SirA, the sporulation inhibitor of replication protein from Halobacillus, was the target for an 88-residue minibinder.

Target sequence: MQFAVYAVKRDVTEKYYYKVDLLKRFFEECHNFSSSPIYMNQLDYITTHFSFYDWLKKIHGNHTDLKERLFDCEINYDILDGKNCCCLFQCDSLWQAERVLFQPLRMCDQTFFIIEESGEHYGWISPLISQRLLS

Starting binder sequence: MSAGEEFLQEVREEAEENGEDVEKSLEAEDQSLSVEYDPDSKMFAVEHERVDEDGNVAAELLFASPARANDLFLEVIRERIEELLEEL

This is the structural model for those sequences.
């Protein structure tokens, strides 16, 4: 199974919290129209830079599987000028994705939006501290 | 033992007894929570959905390991479950 992961700006996360279906459609269309300046400008506006490989390597240490599981997004980013706002993650199960990807992402002060390739799983990955305060 | 702990323990015990993943859900009018336990990885997977008055959906994905006695993720999941059980 494959997940697309996007680092979303905080004010955008707050505004679109209840718009997961809209965001899912938008991000999926970005893959379909990756050469469009309109979609890439909107993607640049709502996302932030995040070094996924460096963060995951910091958390997991010498796990060799990261290079075989973590890929750059297939979106053409010429307009983004080297900004890395998304990644693709290959895994065998949701549990592997949780252990290797999602739990480490919750350990930083950044909110992410995820989309599983089949469309069965999509939603927010938020900092655990933020969720604890909502309790 | 709290109601939230009992719910999690029931999901885990059933999964370990059957040797396969078990999923159970709690549904309220404007929220739902799905809890799954994998007996091989020994981890809970939790999906928490909220619905506003217009029917728009927010989804949060949350996971925890009961093998770590001080897992903060497990505390958050228990609190979510107890909140939902009080709404039912």
């Amino acid at each position: 199974m494959q997940f697309a992961v996007y680092a979303v700006k905080r004010d955008v996360t707050e505004k679109y919290y209840y718009k997961v279906d809209l965001l899912k459609r938008f991000f999926e269309e970005c893959h379909n129209f990756s050469s469009s300046p309109i979609y890439m400008n909107q993607l640049d506006y709502i996302t932030t830079h995040f070094s996924f490989y460096d963060w995951l390597k910091k958390i997991h240490g010498n796990h060799t599987d990261l290079k075989e599981r973590l890929f750059d997004c297939e979106i053409n980013y010429d307009i983004l000028d080297g900004k890395n706002c998304c990644c693709l993650f290959q895994c065998d199960s949701l549990w592997q994705a949780e252990r290797v990807l999602f739990q480490p992402l919750r350990m930083c002060d950044q909110t992410f939006f995820i989309i599983e390739e089949s469309g069965e799983h999509y939603g927010w990955i938020s900092p655990l501290i933020s969720q604890r305060l909502l309790s | 033992m709290s109601a939230g702990e009992e719910f999690l323990q029931e999901v885990r015990e059933e999964a370990e007894e059957n040797g396969e993943d078990v999923e159970k859900s709690l549904e309220a009018e404007d929220q739902s929570l799905s809890v799954e336990y994998d007996p091989d990885s020994k981890m809970f997977a939790v999906e928490h959905e909220r619905v506003d008055e217009d029917g728009n959906v927010a989804a949060e994905l949350l996971f925890a390991s009961p093998a770590r006695a001080n897992d903060l993720f497990l505390e958050v999941i228990r609190e979510r479950i107890e909140e939902l059980l009080e709404e039912l």

The site on the target comprised a stretch from Y17 to D21, a strand region around Y122 to I125, and helical surfaces bearing L94, W95, E98, R106, L128 and R132. Every structure and outcome described here was computed, and none was measured in a laboratory. Each trial altered the incumbent, the best design up to that point, and was judged against it. The starting design could not be placed on the target with confidence.

In the first trial, the predicted affinity conferred by V76N trailed that of the incumbent. The change put a polar amide in place of a hydrophobic side chain in the binder's second helix. Neither design had a reliable pose, so contacts could not explain the loss.

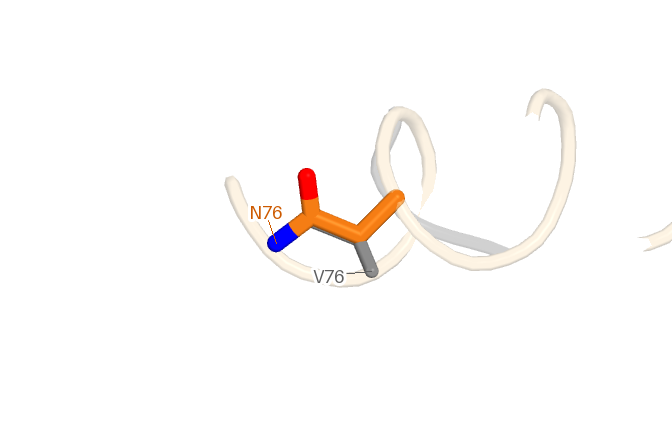
V76N, with the old binder laid onto the new pose and no target residue near enough to draw; close-ups show old side chains in gray, new ones in orange and target residues in blue. Dashes in these pictures mark polar contacts in a single prediction; the text goes by what most predictions agree on, which may be fewer bonds.

Once E47D was in the sequence, affinity was predicted to be lower. This shortened an acidic side chain on the binder's third strand while preserving its charge. The binder again lacked a dependable placement, leaving the cause unresolved.

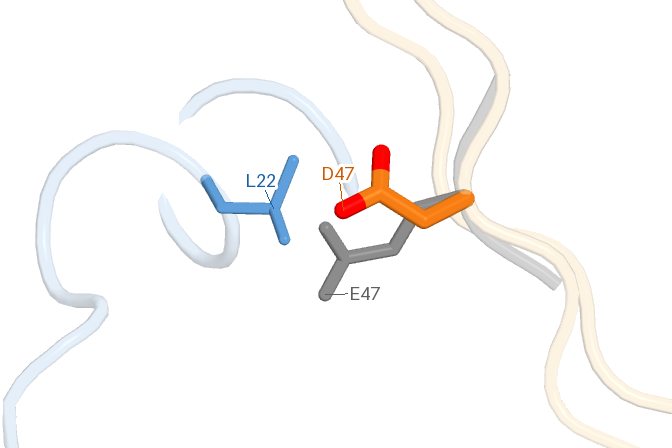
E47D and target L22, with the old binder laid onto the new pose.

For L61I, modelled binding was about unchanged. Isoleucine kept the size and hydrophobicity of this fourth-strand residue, but with neither version docked convincingly, the trial said little about its role.

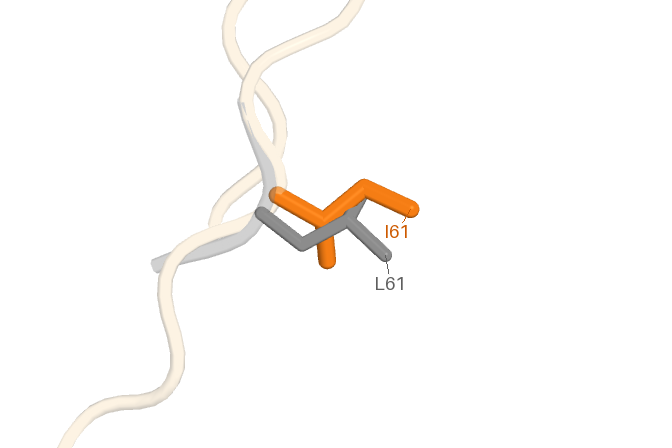
L61I, with the old binder laid onto the new pose and no target residue within drawing range.

Adding F73E was expected to make binding tighter, and this design became the incumbent. A defined pose emerged, in which the new glutamate on the second helix packed against target L128. It also lay near target E98, a normally unfavorable pairing of like charges, so the local contacts did not fully explain the gain. Replacing an aromatic ring with a charge may have favored one docking arrangement over its alternatives.

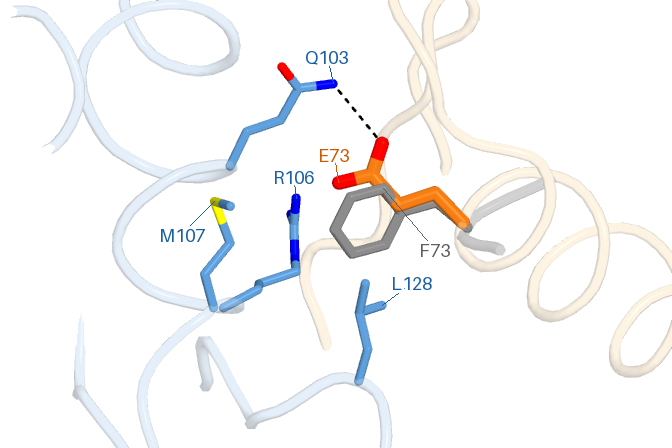
F73E among target Q103, R106, M107 and L128.

The pair N56S/L61Q seemed to hurt predicted binding severely, and the pose was no longer trustworthy. Both positions lay on the fourth strand. Binder N56 had rested on target Y18, while binder L61 had packed against target I114 and I125 and made backbone hydrogen bonds to R106 and W124. A polar glutamine would plausibly suit those hydrophobic neighbors poorly, although its effect was not separated from that of the serine.

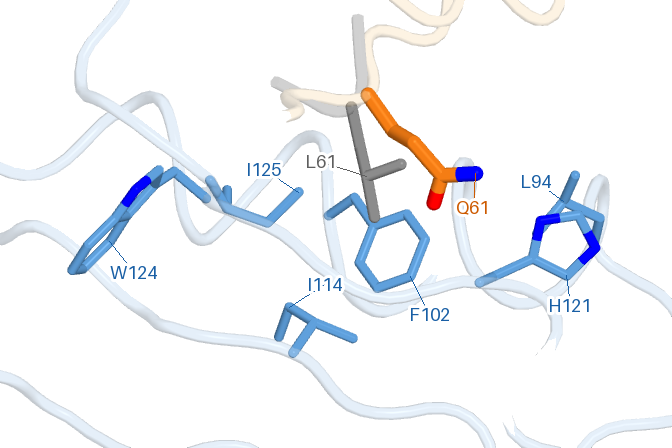
L61Q near target L94, F102, I114, W124 and I125, with the variant laid onto the earlier design's pose.

The computed affinity conferred by E47I/L61Q fell far below that of the incumbent, again without a reliable pose. Isoleucine could not reproduce the hydrogen bond from binder E47 to target H121, and the leucine at 61 was removed as before. Two large losses sharing L61Q suggested a need for hydrophobic packing there, though that change was never tested alone.

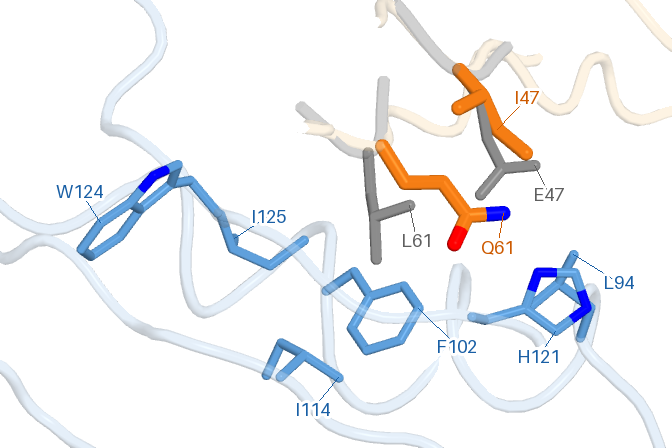
E47I/L61Q near target F102, I114, H121, W124 and I125, with the variant laid onto the earlier design's pose.

With V57T in the sequence, predicted affinity stayed about the same. Threonine has much the shape of valine, and this fourth-strand residue kept its backbone hydrogen bonds to target Y18, K19 and V20, along with its packing on V20. Elsewhere, binder R50 gained a hydrogen bond to target Y17 and binder L61 reached target Y122, while binder E36, D38 and A45 left target W95. The change was not retained.

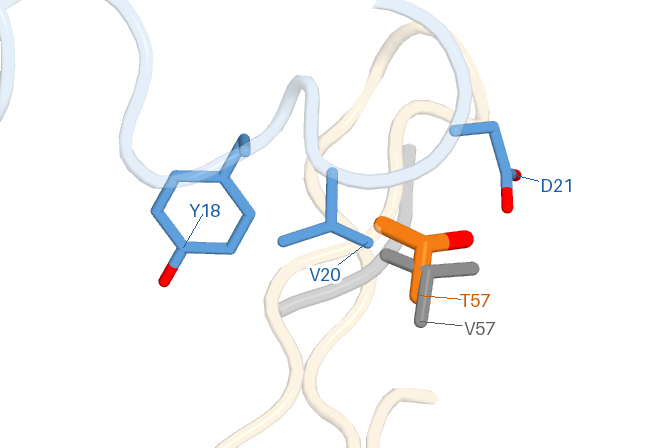
V57T beside target Y18, V20 and D21.

For E36L/M43H, the prediction was likewise of little change in binding. Both residues, on the second and third strands respectively, still packed against target W95, although histidine lost the methionine's contact with target E98. Binder D38 and S41 gained contacts with W95, and binder R50 bonded to target Y17. The broad tryptophan ring appeared to accept varied partners.

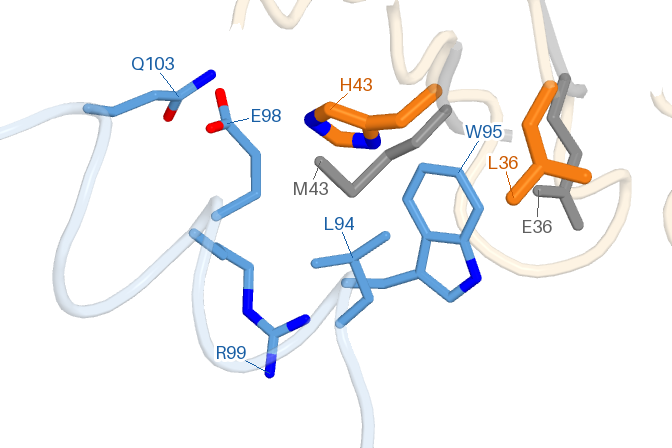
E36L/M43H with target L94, W95, E98, R99 and Q103.

Introducing A45H/A59G was expected to make binding weaker, and the placement became uncertain. Binder A45, on the third strand, had packed on target W95, and binder A59, on the fourth, had paired its backbone with target W124. Histidine may have crowded the first contact, or the flexibility of glycine may have loosened the second; the trial could not distinguish them.

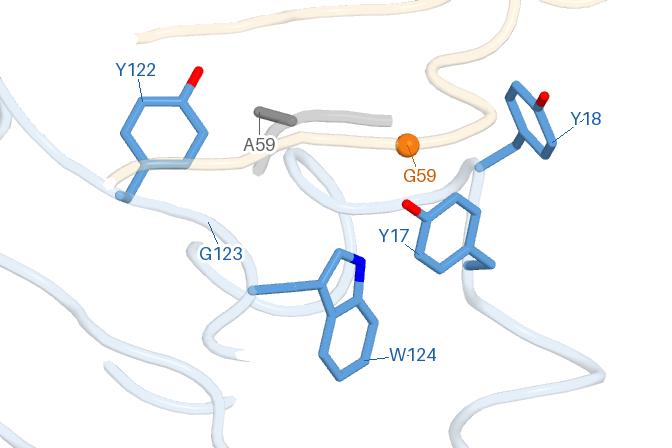
A59G near target Y17, Y18, Y122, G123 and W124, with the variant laid onto the earlier design's pose.

E79Q appeared to harm predicted binding and left no well-defined pose. The glutamate, on the second helix, had formed a salt bridge with target R132. Because glutamine is similar in size but neutral, the loss pointed to the charge itself as the useful feature.

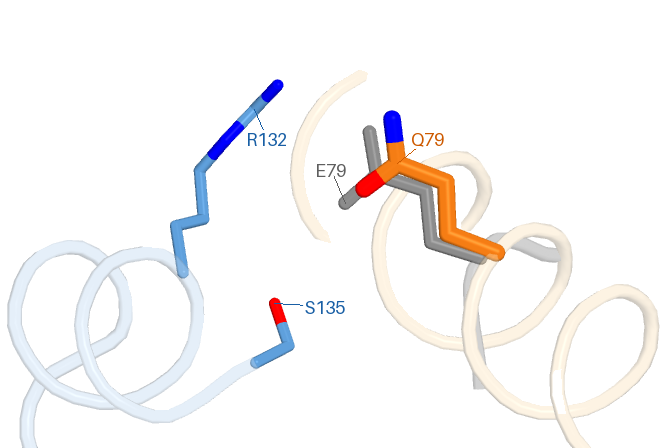
E79Q near target R132 and S135, with the variant laid onto the earlier design's pose.

The modelled affinity conferred by A58L roughly equaled that of the incumbent. The alanine, on the fourth strand, had sat against target Y17 and Y18, whereas the leucine only grazed target R25 in a different pose. The tie therefore did not show that a larger residue fitted beside the tyrosines, and the alanine was kept.

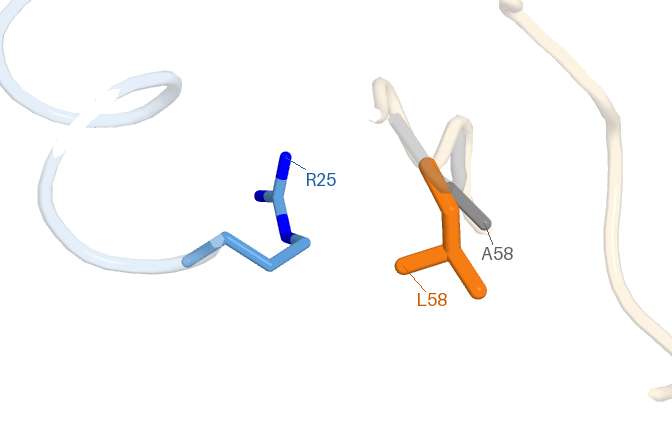
A58L and target R25, with the old binder laid onto the new pose.

Once E60R was present, affinity was predicted to be lower, and the docking became unreliable. The fourth-strand glutamate had hydrogen-bonded to target Y17 and S126 and packed on Y17. A carboxylate readily accepts hydrogen bonds from such hydroxyl groups, which a longer, positively charged arginine was probably unable to replace.

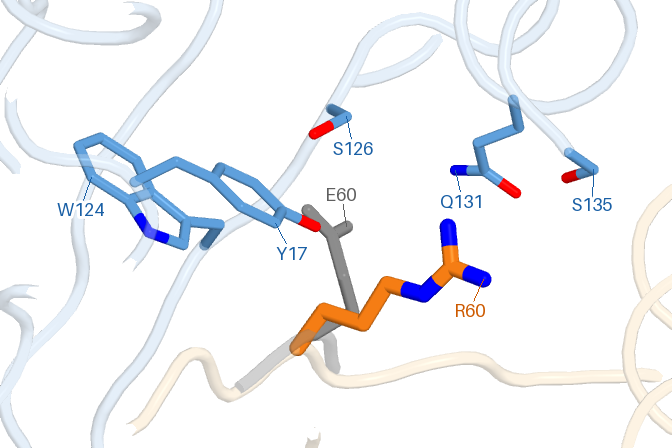
E60R with target Y17, W124, S126, Q131 and S135.

For E36S, computed binding was essentially level with the incumbent. The glutamate had packed on target W95, while the serine hydrogen-bonded to target K15 in another pose. As the whole binder had moved, the result said little about serine at the original contact, and it was not carried forward.

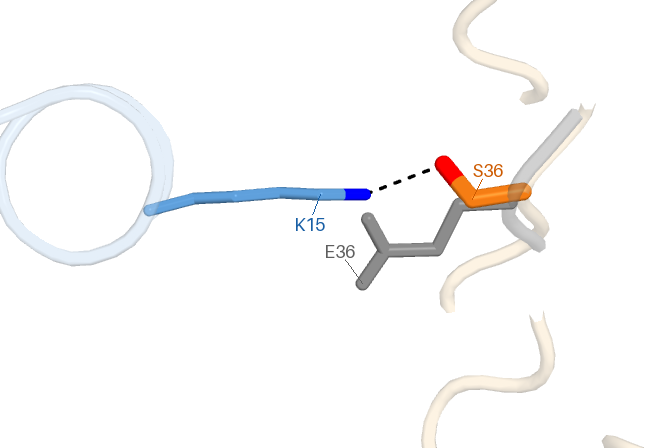
E36S and target K15, with the old binder laid onto the new pose.

Adding P39L was predicted to tighten binding, giving a new incumbent. Neither proline nor leucine at this loop position touched the target consistently. Binder L61 gained packing on target Y122 and G123, while binder E36, D38 and A45 lost theirs on target W95. Removing the proline's backbone constraint may have let the sheet settle differently, but V57T had caused similar shifts without a gain, so the contacts were an incomplete explanation.

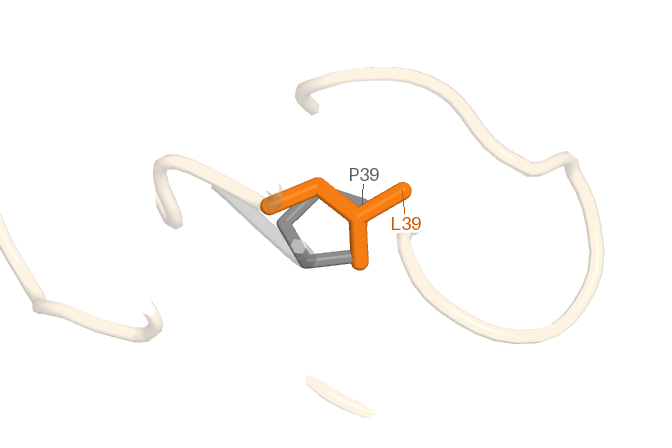
P39L, with the old binder laid onto the new pose and no target residue close enough to show.

The pair V51E/L72E seemed to help predicted binding, and both changes were kept. Position 51, on the third strand, only brushed target Y18 before and after. Position 72, on the second helix, went from a marginal contact with target R132 to packing on target L128, while binder V57 lost its packing on target V20. Extra negative charge near R132 may have been favorable, although neither change could be credited individually.

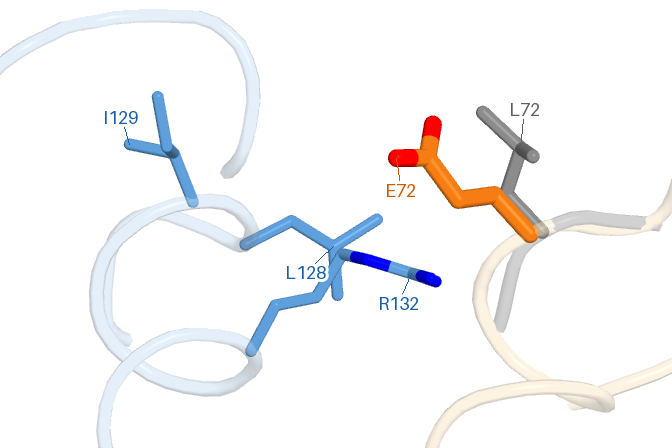
L72E with target L128, I129 and R132.

The predicted affinity conferred by V57E trailed that of the incumbent. Valine had made backbone hydrogen bonds to target Y18 and V20; glutamate kept only the latter and brought its charge near target D21. Binder E73 also left target L128, though binder R80 gained a hydrogen bond to target Q131. Charge repulsion and the loss of a strand-favoring branched side chain were plausible causes, consistent with the earlier tolerance of threonine.

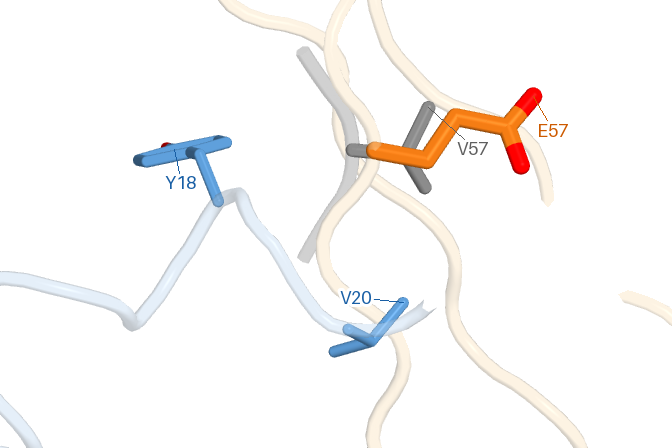
V57E beside target Y18 and V20.

With V57T/E60D in the sequence, affinity was predicted to be much higher, and this design became the incumbent. Binder T57 made backbone hydrogen bonds to target Y18, K19 and V20 and restored packing on V20. The shorter D60 kept its hydrogen bond and packing with target Y17 but gave up S126 and W124. Farther away, binder D38 and S41 engaged target L94 and W95 respectively, while binder L62, F63 and R68 lost contacts with target R106, E98 and Q103. The two changes may have seated the strand better together. V57T alone had been neutral, but in an earlier background, so the gain could not be assigned to E60D.

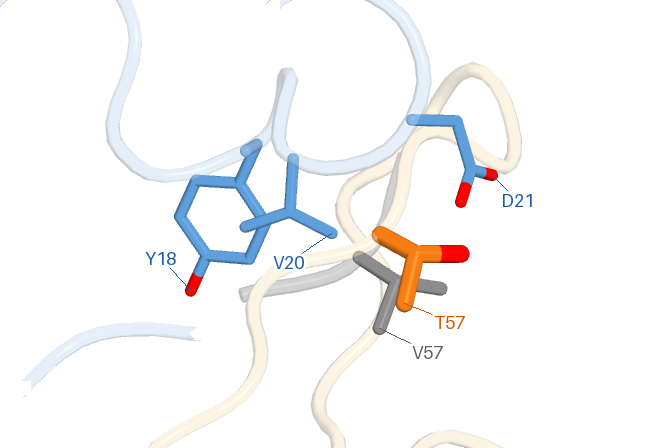
V57T with target Y18, V20 and D21.

For D52W/D60F, modelled binding was greatly weakened, and no reliable pose remained. Binder D52, on the third strand, had packed on target Y18, and binder D60 had both packed on and hydrogen-bonded to target Y17. Phenylalanine could not make that bond, and two bulky rings may have crowded the tyrosines. The changes were not separated, but the result agreed with E60R in suggesting an acidic residue at 60.

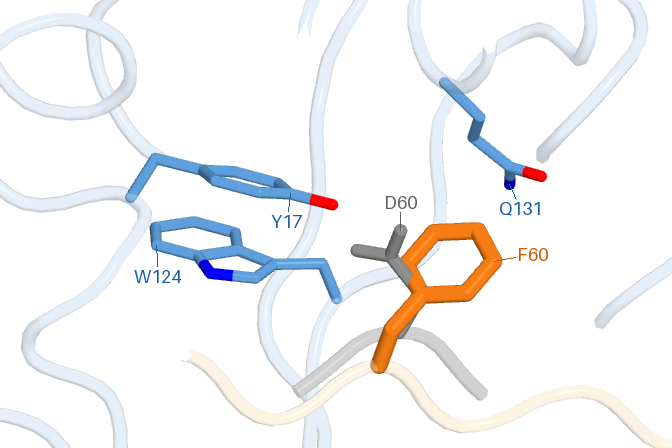
D60F with target Y17, W124 and Q131.

The best design overall carried P39L/V51E/V57T/E60D/L72E/F73E. It was predicted to bind far better than the starting design, with a confidently modelled interface.

Final binder sequence: MSAGEEFLQEVREEAEENGEDVEKSLEAEDQSLSVEYDLDSKMFAVEHEREDEDGNTAADLLFASPARANDEELEVIRERIEELLEEL

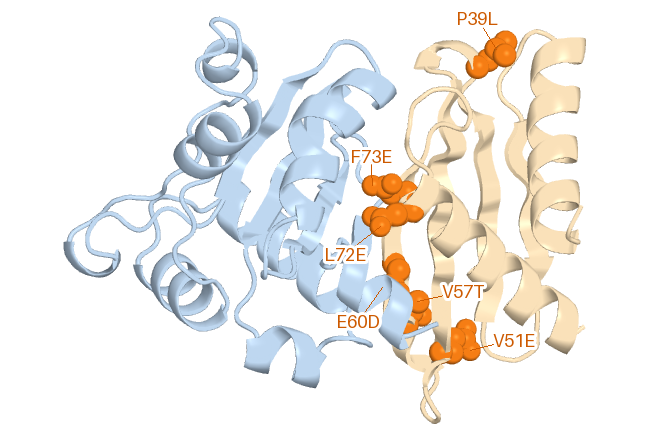
The final complex, with the target in pale blue, the binder in pale orange and side chains that differ from the start as orange spheres.

Taken together, the predictions favored a binder whose fourth strand paired its backbone with the target, through position 57 to Y18, K19 and V20, and through 59 and 61 to W124. Along that strand they favored a neutral, branched residue at 57, alanines at 58 and 59, a short acid at 60 facing target Y17, and a hydrophobic residue at 61. On the neighboring strand, binder E47 and R50 supplied hydrogen bonds to target H121 and Y17. Binder S41, M43 and F63 helped cover the hydrophobic patch of target L94, W95 and F102, where the partners of W95 seemed fairly adaptable.

On the second helix, the predictions favored an acidic face. Binder E72 and E73 packed on target L128, E73 formed a salt bridge with target R106, and E75 and E79 did so with target R132, on which binder V76 also rested. They disfavored neutralizing position 79, placing an acid at 57 beside target D21, and putting arginine at 60. With less certainty, since these were tested only in pairs, they also argued against a polar residue at 61, glycine at 59 or histidine at 45, and bulky aromatics facing the two target tyrosines.